Student: The target is low molecular weight protein arginine phosphatase from Alicyclobacillus, and the binder is a 66-residue minibinder.
Target sequence: MQILFVCTGNTCRSPMAAALARHHAAIHGLDATIDSAGIYAVPGQPMTPLATDALIRRHVVVPQHNSKPVSPSLISDADFIFTMTTSHKADLLREFPGAAGKTYTLREFVEGGAAGDVPDPFGGPAEVYEACADALNSVVEQLIRKLAEEQGR
Starting binder, our first reference: NAEADREEVRKQLLQDMRKAQGLSPEAQRRMEAEADRLAERVYRGELTKRQAFDAGFRKLEELQNQ

Co-folded model of the target and the binder:
């Protein structure tokens, strides 16, 4: 199973989501390859320090991360694509309309249609990144548990 | 819509500038002006968001190498 998390720049939300997803996949026994990318990413940027701090405080392995843009191969290879916002989903499907059947806004997929977007923590203080990490940790754990149950069937 | 796209382009290019290292205050002002120009061209329908971000990333790289 191939899972792709997508945000704008691939330095905060999507690499945090991917790291949290790997953490929960190991706990809940999901056999998956998990990656992240950005719709409008400058290639080669590390995860922001406040995002890495949030993962460390939660005892999550911090990957060696280099930002990368979405690409035809990343989109083609993914079984599931989870975007942080509805705007990300709309932009992704404008460029890759063939991905419509496997692309979801993360919170909408896990929590239902009224759940909203994962806000961008960039430029905020540490507590904004911590709140973002808490929200992502909760929704990503629910996602991984759901997919692990479905895979074991 | 065109107004939301303008806001997104300007905001995101300024975030990318703040992530960059080695920019002088003058280079930062030049990047701010470029972000405003590209966002406005998106608003006018002269550029797609993709084209604006590609141009903005090239400008940022240019300014980092000076």
């Amino acid at each position: 199973m191939q899972i792709l998390f997508v945000c704008t720049g691939n330095t905060c939300r999507s690499p945090m989501a991917a790291a949290l997803a790997r953490h929960h996949a190991a706990i809940h026994g999901l056999d998956a390859t998990i990656d992240s990318a950005g719709i409008y990413a400058v290639p080669g940027q590390p995860m922001t320090p406040l995002a890495t701090d949030a993962l460390i405080r939660r005892h999550v392995v911090v990957p060696q991360h280099n930002s990368k843009p979405v690409s035809p191969s990343l989109i083609s290879d993914a079984d599931f694509i989870f975007t942080m916002t509805t705007s990300h989903k709309a932009d992704l499907l404008r460029e890759f309309p063939g991905a419509a059947g496997k692309t979801y806004t993360l919170r909408e997929f896990v929590e239902g249609g009224a759940a909203g977007d994962v806000p961008d923590p960039f430029g905020g203080p540490a507590e904004v990144y911590e709140a973002c990490a808490d929200a992502l940790n909760s929704v990503v754990e629910q996602l991984i548990r759901k997919l692990a149950e479905e895979q074991g069937r | 819509n065109a107004e939301a796209d303008r806001e997104e382009v300007r905001k995101q290019l300024l975030q990318d500038m703040r992530k960059a290292q080695g920019l002088s205050p003058e280079a930062q002002r030049r990047m701010e002006a470029e972000a405003d120009r590209l966002a406005e061209r998106v608003y006018r329908g002269e550029l797609t968001k993709r084209q604006a971000f590609d141009a903005g990333f090239r400008k940022l790289e240019e300014l980092q190498n000076q």
All the structures and verdicts here come from computation; nobody has measured binding.

The first candidate carries two mutations in the binder, K to D at position 19 and R to Q at position 50. In the reference, K19 hydrogen-bonds to the target's T11 and lies against its F122. R50 hydrogen-bonds to the backbone of the target's I39, rests on Y40 and forms a salt bridge with E95. What happens?

Tutor: The pair is computed to be strongly unfavorable, so the starting design remains the reference. The model gives no reliable placement for D19 or Q50. One likely factor is that neutral Q50 cannot keep the salt bridge to E95, but the two mutations are not separated here.

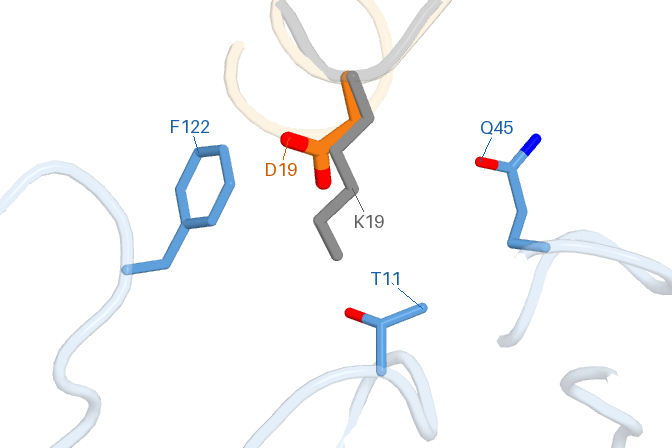
Close-up of K19D, with the old side chain gray, the new one orange and the target's T11, Q45 and F122 blue, the variant being laid onto the earlier design's pose. Only one of the repeated predictions is pictured each time, with dashes for its possible hydrogen bonds; some don't hold up in repeat predictions, and the text doesn't count them.

Student: Next is a single mutation, F to R at position 53. F53 sits on the binder's third helix, with its ring against the target's Y40. Can arginine replace it?

Tutor: Predicted affinity falls sharply, and the reference stands. R53 has no trustworthy modelled position. Probably a charged, non-aromatic side chain is a poor substitute for a ring resting on tyrosine.

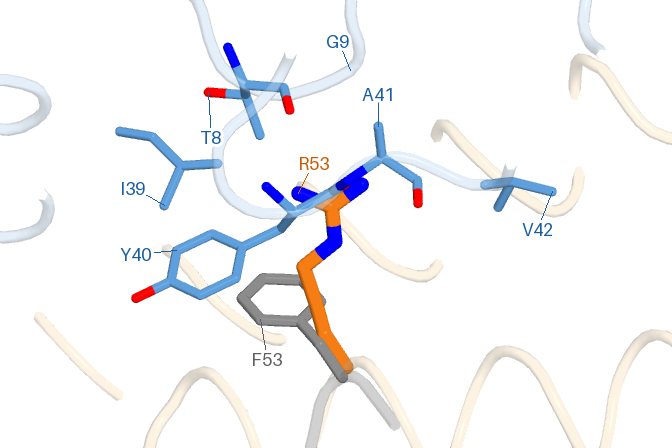
Close-up of F53R, laid onto the earlier design's pose, with the target's T8, G9, I39, Y40, A41 and V42.

Student: The third candidate changes two neighbors on the first helix: Q to E at position 12 and Q to R at position 15. Q12 touches the target's T8, while Q15 hydrogen-bonds to D120 and contacts F122.

Tutor: This one is computed to be unfavorable, though not drastically so, and it is not carried forward. E12 still touches T8 but now lies near D120, another acid. R15 keeps F122 and gains a salt bridge with D120, yet it also comes close to the target's R13. Like charges facing each other at both positions may outweigh the new salt bridge.

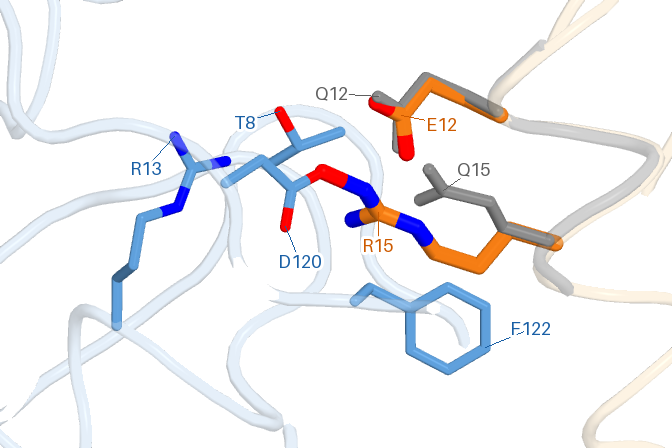
Close-up of Q15R and Q12E with the target's T8, R13, D120 and F122.

Student: Now R to K at position 18 together with F to M at position 53. R18 makes only marginal contact with the target's F122, and F53 lies on Y40.

Tutor: Predicted affinity falls, by a clear but not extreme margin, so the reference is unchanged. The contacts hardly explain it: K18 sits more fully on F122, M53 still covers Y40, and the binder's E8 even gains a hydrogen bond to the target's S87. Loss of the aromatic ring at position 53 is a possible cause, but R18K came with it.

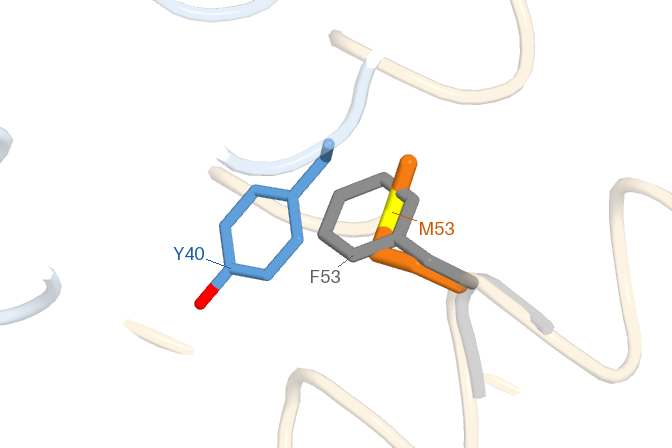
Close-up of F53M with the target's Y40.

Student: The same F to M at position 53 returns, this time with Q to K at position 12. Q12 touches the target's T8, and F53 still rests on Y40.

Tutor: The combination is computed to be highly unfavorable, and it is dropped. Neither new side chain can be placed with confidence. M53 again lacks the ring that faced Y40, and K12 brings a positive charge to a spot held by a neutral side chain. How much each contributes is unknown.

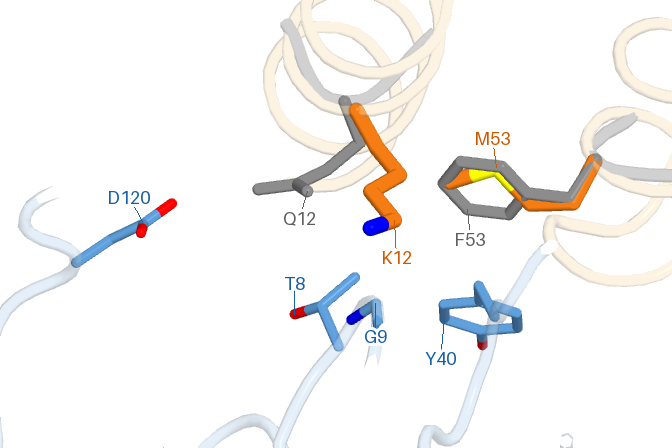
Close-up of Q12K and F53M, laid onto the earlier design's pose, with the target's T8, G9, Y40 and D120.

Student: What about Q to L at position 12 with F to K at position 53? The old residues are the same two, Q12 on the target's T8 and F53 on Y40.

Tutor: A large predicted loss again, and the starting design is still the reference. The modelled interface is too uncertain to assign contacts to L12 or K53. Lysine, like arginine earlier, puts charge where an aromatic ring had been, which is the likelier problem, though L12 may share the blame.

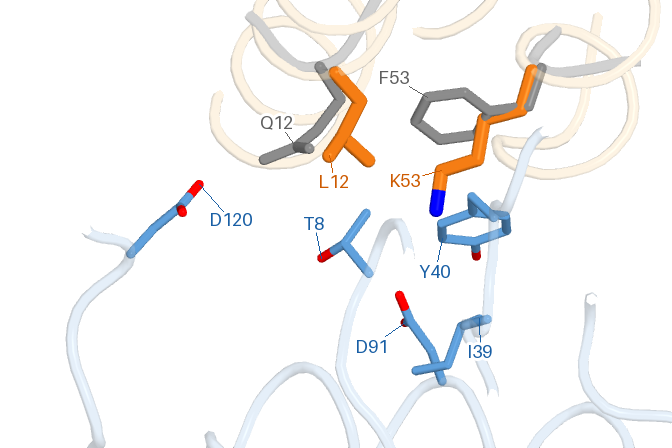
Close-up of Q12L and F53K, laid onto the earlier design's pose, with the target's T8, I39, Y40, D91 and D120.

Student: The next candidate moves one turn along the third helix: F to I at position 57. F57 spans the target's Y40, A41 and V42.

Tutor: It is computed to be unfavorable, to a moderate degree, and is not kept. I57 still meets V42 but no longer reaches Y40 or A41. Isoleucine is greasy but not aromatic, so the missing ring may be what costs it.

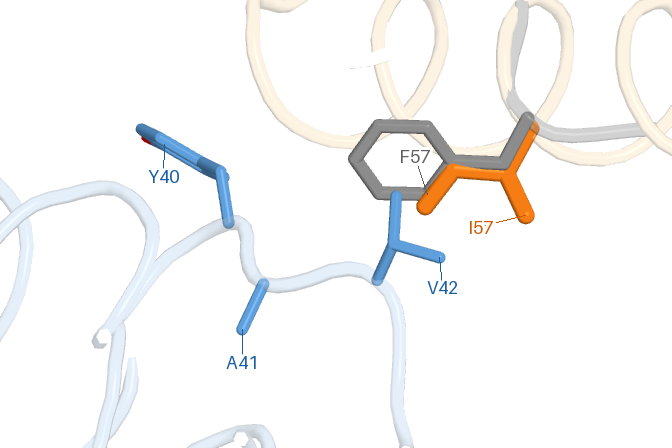
Close-up of F57I with the target's Y40, A41 and V42.

Student: Back to position 19, now K to Y alone. K19 hydrogen-bonds to the target's T11 and lies against F122.

Tutor: Predicted affinity rises clearly, and K19Y is carried forward into a new reference. Y19 leaves F122 and contacts T11, Q45, P46 and T48, with hydrogen bonds to the backbone of P46 and T48. Elsewhere, the binder's E8 now touches and hydrogen-bonds to T8, and K11 hydrogen-bonds to the backbone of D120. A plausible reason is that tyrosine's large, partly polar side chain suits this mixed surface.

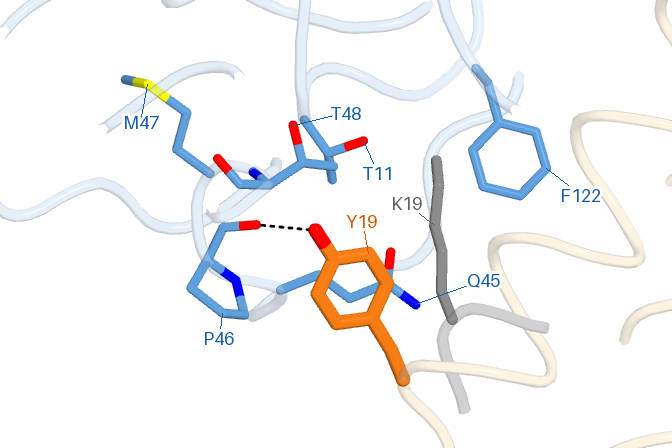
Close-up of K19Y with the target's T11, Q45, P46, M47, T48 and F122.

Student: On that new reference, take Q to S at position 12 with F to D at position 53. Q12 now hydrogen-bonds to the backbone of the target's G9 as well as touching T8, and F53 remains on Y40.

Tutor: The pair is computed to be very unfavorable, leaving the Y19 design as the reference. No dependable pose emerges for either residue. Serine is shorter than glutamine and may not reach as far, while aspartate replaces a ring with a small charged group. Either could matter.

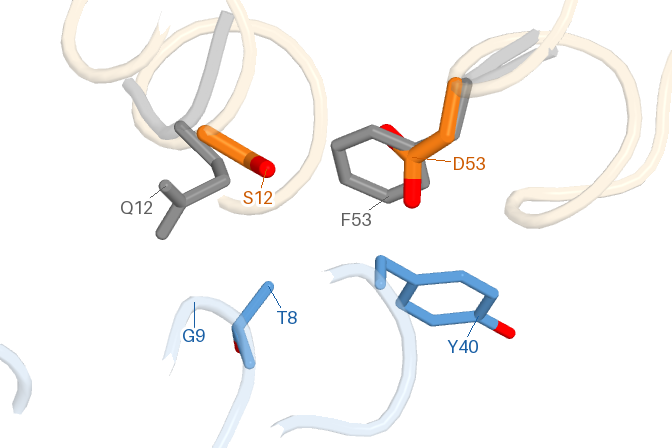
Close-up of Q12S and F53D, laid onto the earlier design's pose, with the target's T8, G9 and Y40.

Student: Position 53 once more, alone: F to P. The phenylalanine's contact is with the target's Y40.

Tutor: Predicted affinity drops heavily, and the mutation is rejected. P53 cannot be placed reliably. Proline tends to disrupt helices, and this position lies within one, so the damage may go beyond the lost ring.

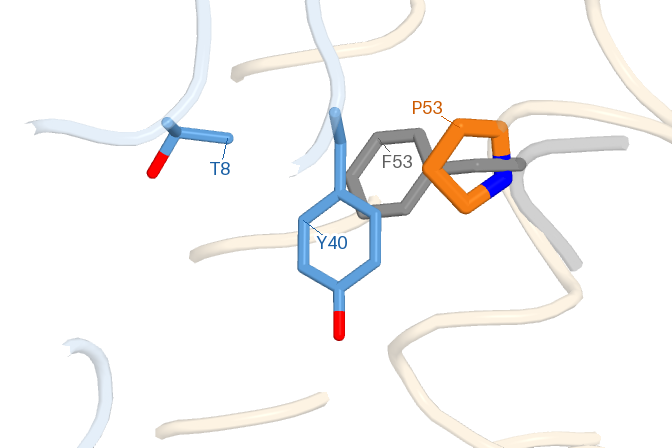
Close-up of F53P, laid onto the earlier design's pose, with the target's T8 and Y40.

Student: Here is a charge reversal on the first helix, E to R at position 8. E8 touches and hydrogen-bonds to the target's T8, but it also sits near D91, an acid like itself. Would arginine settle that clash?

Tutor: It does not: the mutation is computed to be strongly unfavorable, and E8 stays. The model offers no confident contacts for R8. Perhaps what glutamate does at T8 matters more than its uneasy closeness to D91.

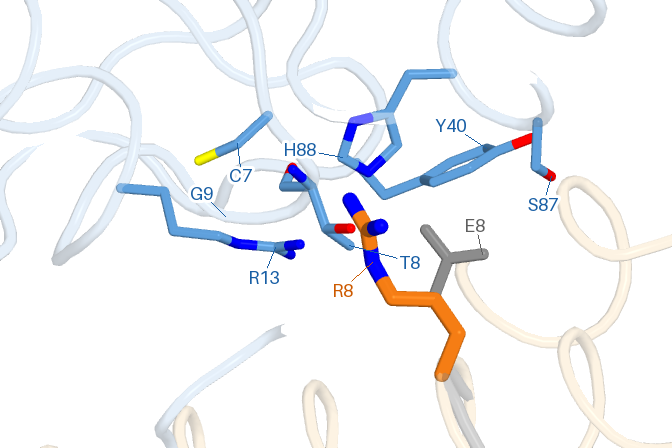
Close-up of E8R, laid onto the earlier design's pose, with the target's C7, T8, G9, R13, Y40, S87 and H88.

Student: The opposite reversal comes next, K to E at position 49. K49 lies on the target's Y40, hydrogen-bonds to S87 and forms a salt bridge with D91.

Tutor: A severe fall in predicted affinity, so K49 is retained. E49 has no clear modelled contacts. Swapping a base for an acid removes the salt bridge and would likely set two negative charges against each other near D91.

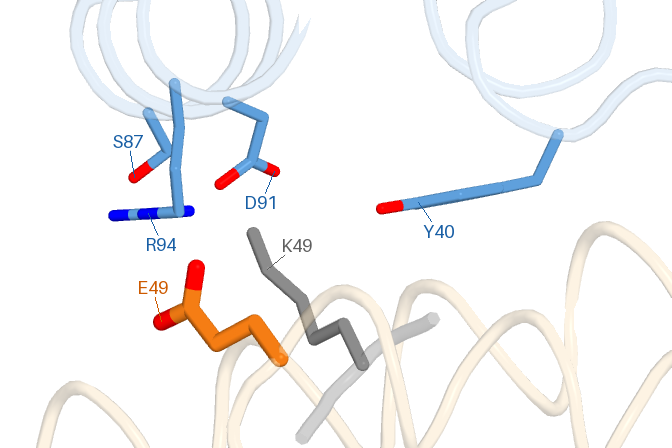
Close-up of K49E with the target's Y40, S87, D91 and R94.

Student: If position 53 faces the target's Y40, maybe a bigger ring helps. The candidate is F to W there, with nothing else changed.

Tutor: It too is computed to be far less favorable, and F53 remains. W53 gets no confident placement. Tryptophan is aromatic, so a ring alone is evidently not enough; its extra bulk may not fit.

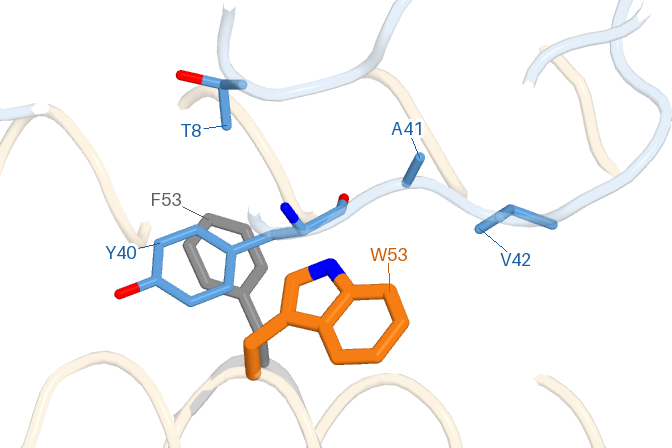
Close-up of F53W with the target's T8, Y40, A41 and V42.

Student: Now K to F at position 11. K11 contacts the target's F122 and hydrogen-bonds to the backbone of D120 and F122.

Tutor: Predicted affinity falls, moderately, and the reference holds. F11 still lies against F122, but its side chain cannot hydrogen-bond, so the links to the backbone are gone. That loss is the likely cost.

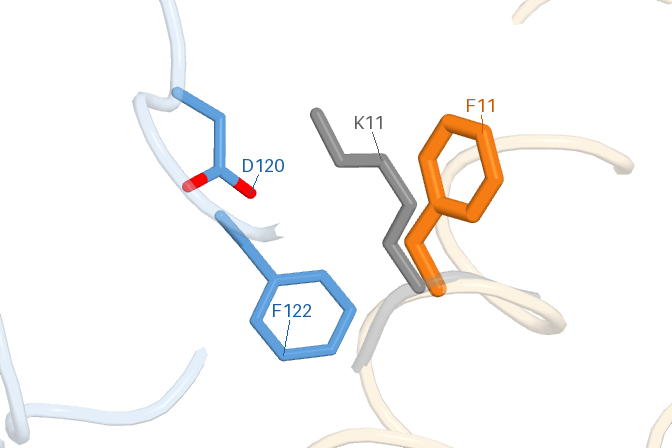
Close-up of K11F with the target's D120 and F122.

Student: Position 57 again, this time F to H. The phenylalanine covers the target's Y40, A41 and V42.

Tutor: This is computed to be favorable, by a clear margin, and F57H joins K19Y in the new reference. The contacts don't explain why. H57 meets only V42, just as isoleucine did, and the binder's Q12 loses its hydrogen bond to the backbone of G9. Histidine does differ from isoleucine in being aromatic and polar, which may help.

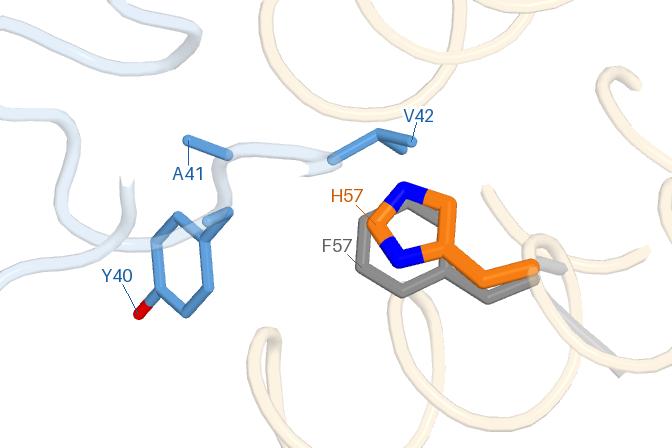
Close-up of F57H with the target's Y40, A41 and V42.

Student: The next candidate pairs D to N at position 16 with Y to L at position 19. D16 touches the target's V42. Y19 contacts T11, Q45, P46 and T48 and hydrogen-bonds to the backbone of P46 and T48.

Tutor: Predicted affinity rises clearly again, and both mutations are adopted. N16 keeps V42 and adds Q45, hydrogen-bonding to it through both its side chain and its own backbone. L19 keeps T11 and Q45 but gives up P46 and T48. Elsewhere, Q12 regains its hydrogen bond to G9's backbone and touches G9, and L14 reaches F122. N16's new bonds may offset what L19 gives up, but the pair was never split.

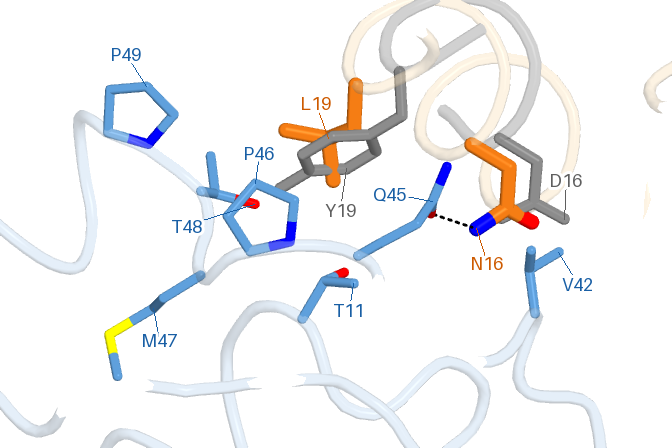
Close-up of Y19L and D16N with the target's T11, V42, Q45, P46, M47, T48 and P49.

Student: So which design ends up on top?

Tutor: The last reference, which differs from the start by D16N, K19L and F57H. Its predicted gain over the starting design is large, and its modelled interface is confident.
Final binder: NAEADREEVRKQLLQNMRLAQGLSPEAQRRMEAEADRLAERVYRGELTKRQAFDAGHRKLEELQNQ

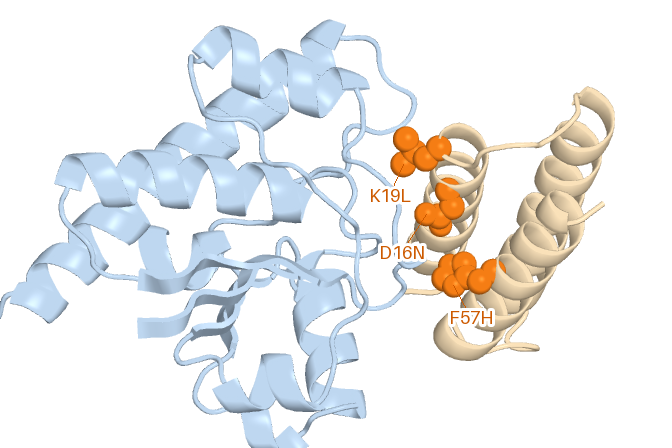
The whole final complex, with the target pale blue, the binder pale orange and the side chains that differ from the start as orange spheres.

Student: What does this target want from a binder, then?

Tutor: The predictions favor two helices with distinct jobs. On the third helix, position 53 wants phenylalanine against the target's Y40 and T8. Every substitute lost, including tryptophan, although methionine, lysine and aspartate were tried only alongside other mutations. Position 49 needs a positive charge for D91. R50 bonds to I39's backbone and pairs with E95, so keeping it looks wise, though its only test was a joint one. Position 57 favors histidine, which in the final model hydrogen-bonds to Y40's backbone; isoleucine is disfavored.

On the first helix, position 8 favors glutamate at T8, despite D91 nearby. Q12, at T8 and G9, and Q15, at T11 and F122, are best left as neutral, polar side chains, with the caution that neither was tested alone. Position 11 favors lysine over phenylalanine, even though its hydrogen bonds are absent from the final model. Position 19 accepts tyrosine, and leucine when paired with N16, so it seems to suit a sizable uncharged side chain near T11 and Q45. Asparagine at 16 looks promising for Q45, but its own share is unproven.

What to avoid is reversing charge at positions 8 or 49, and replacing F53. Contact counting also has limits: histidine and isoleucine at position 57 first showed the same single contact, yet their predicted outcomes were opposite.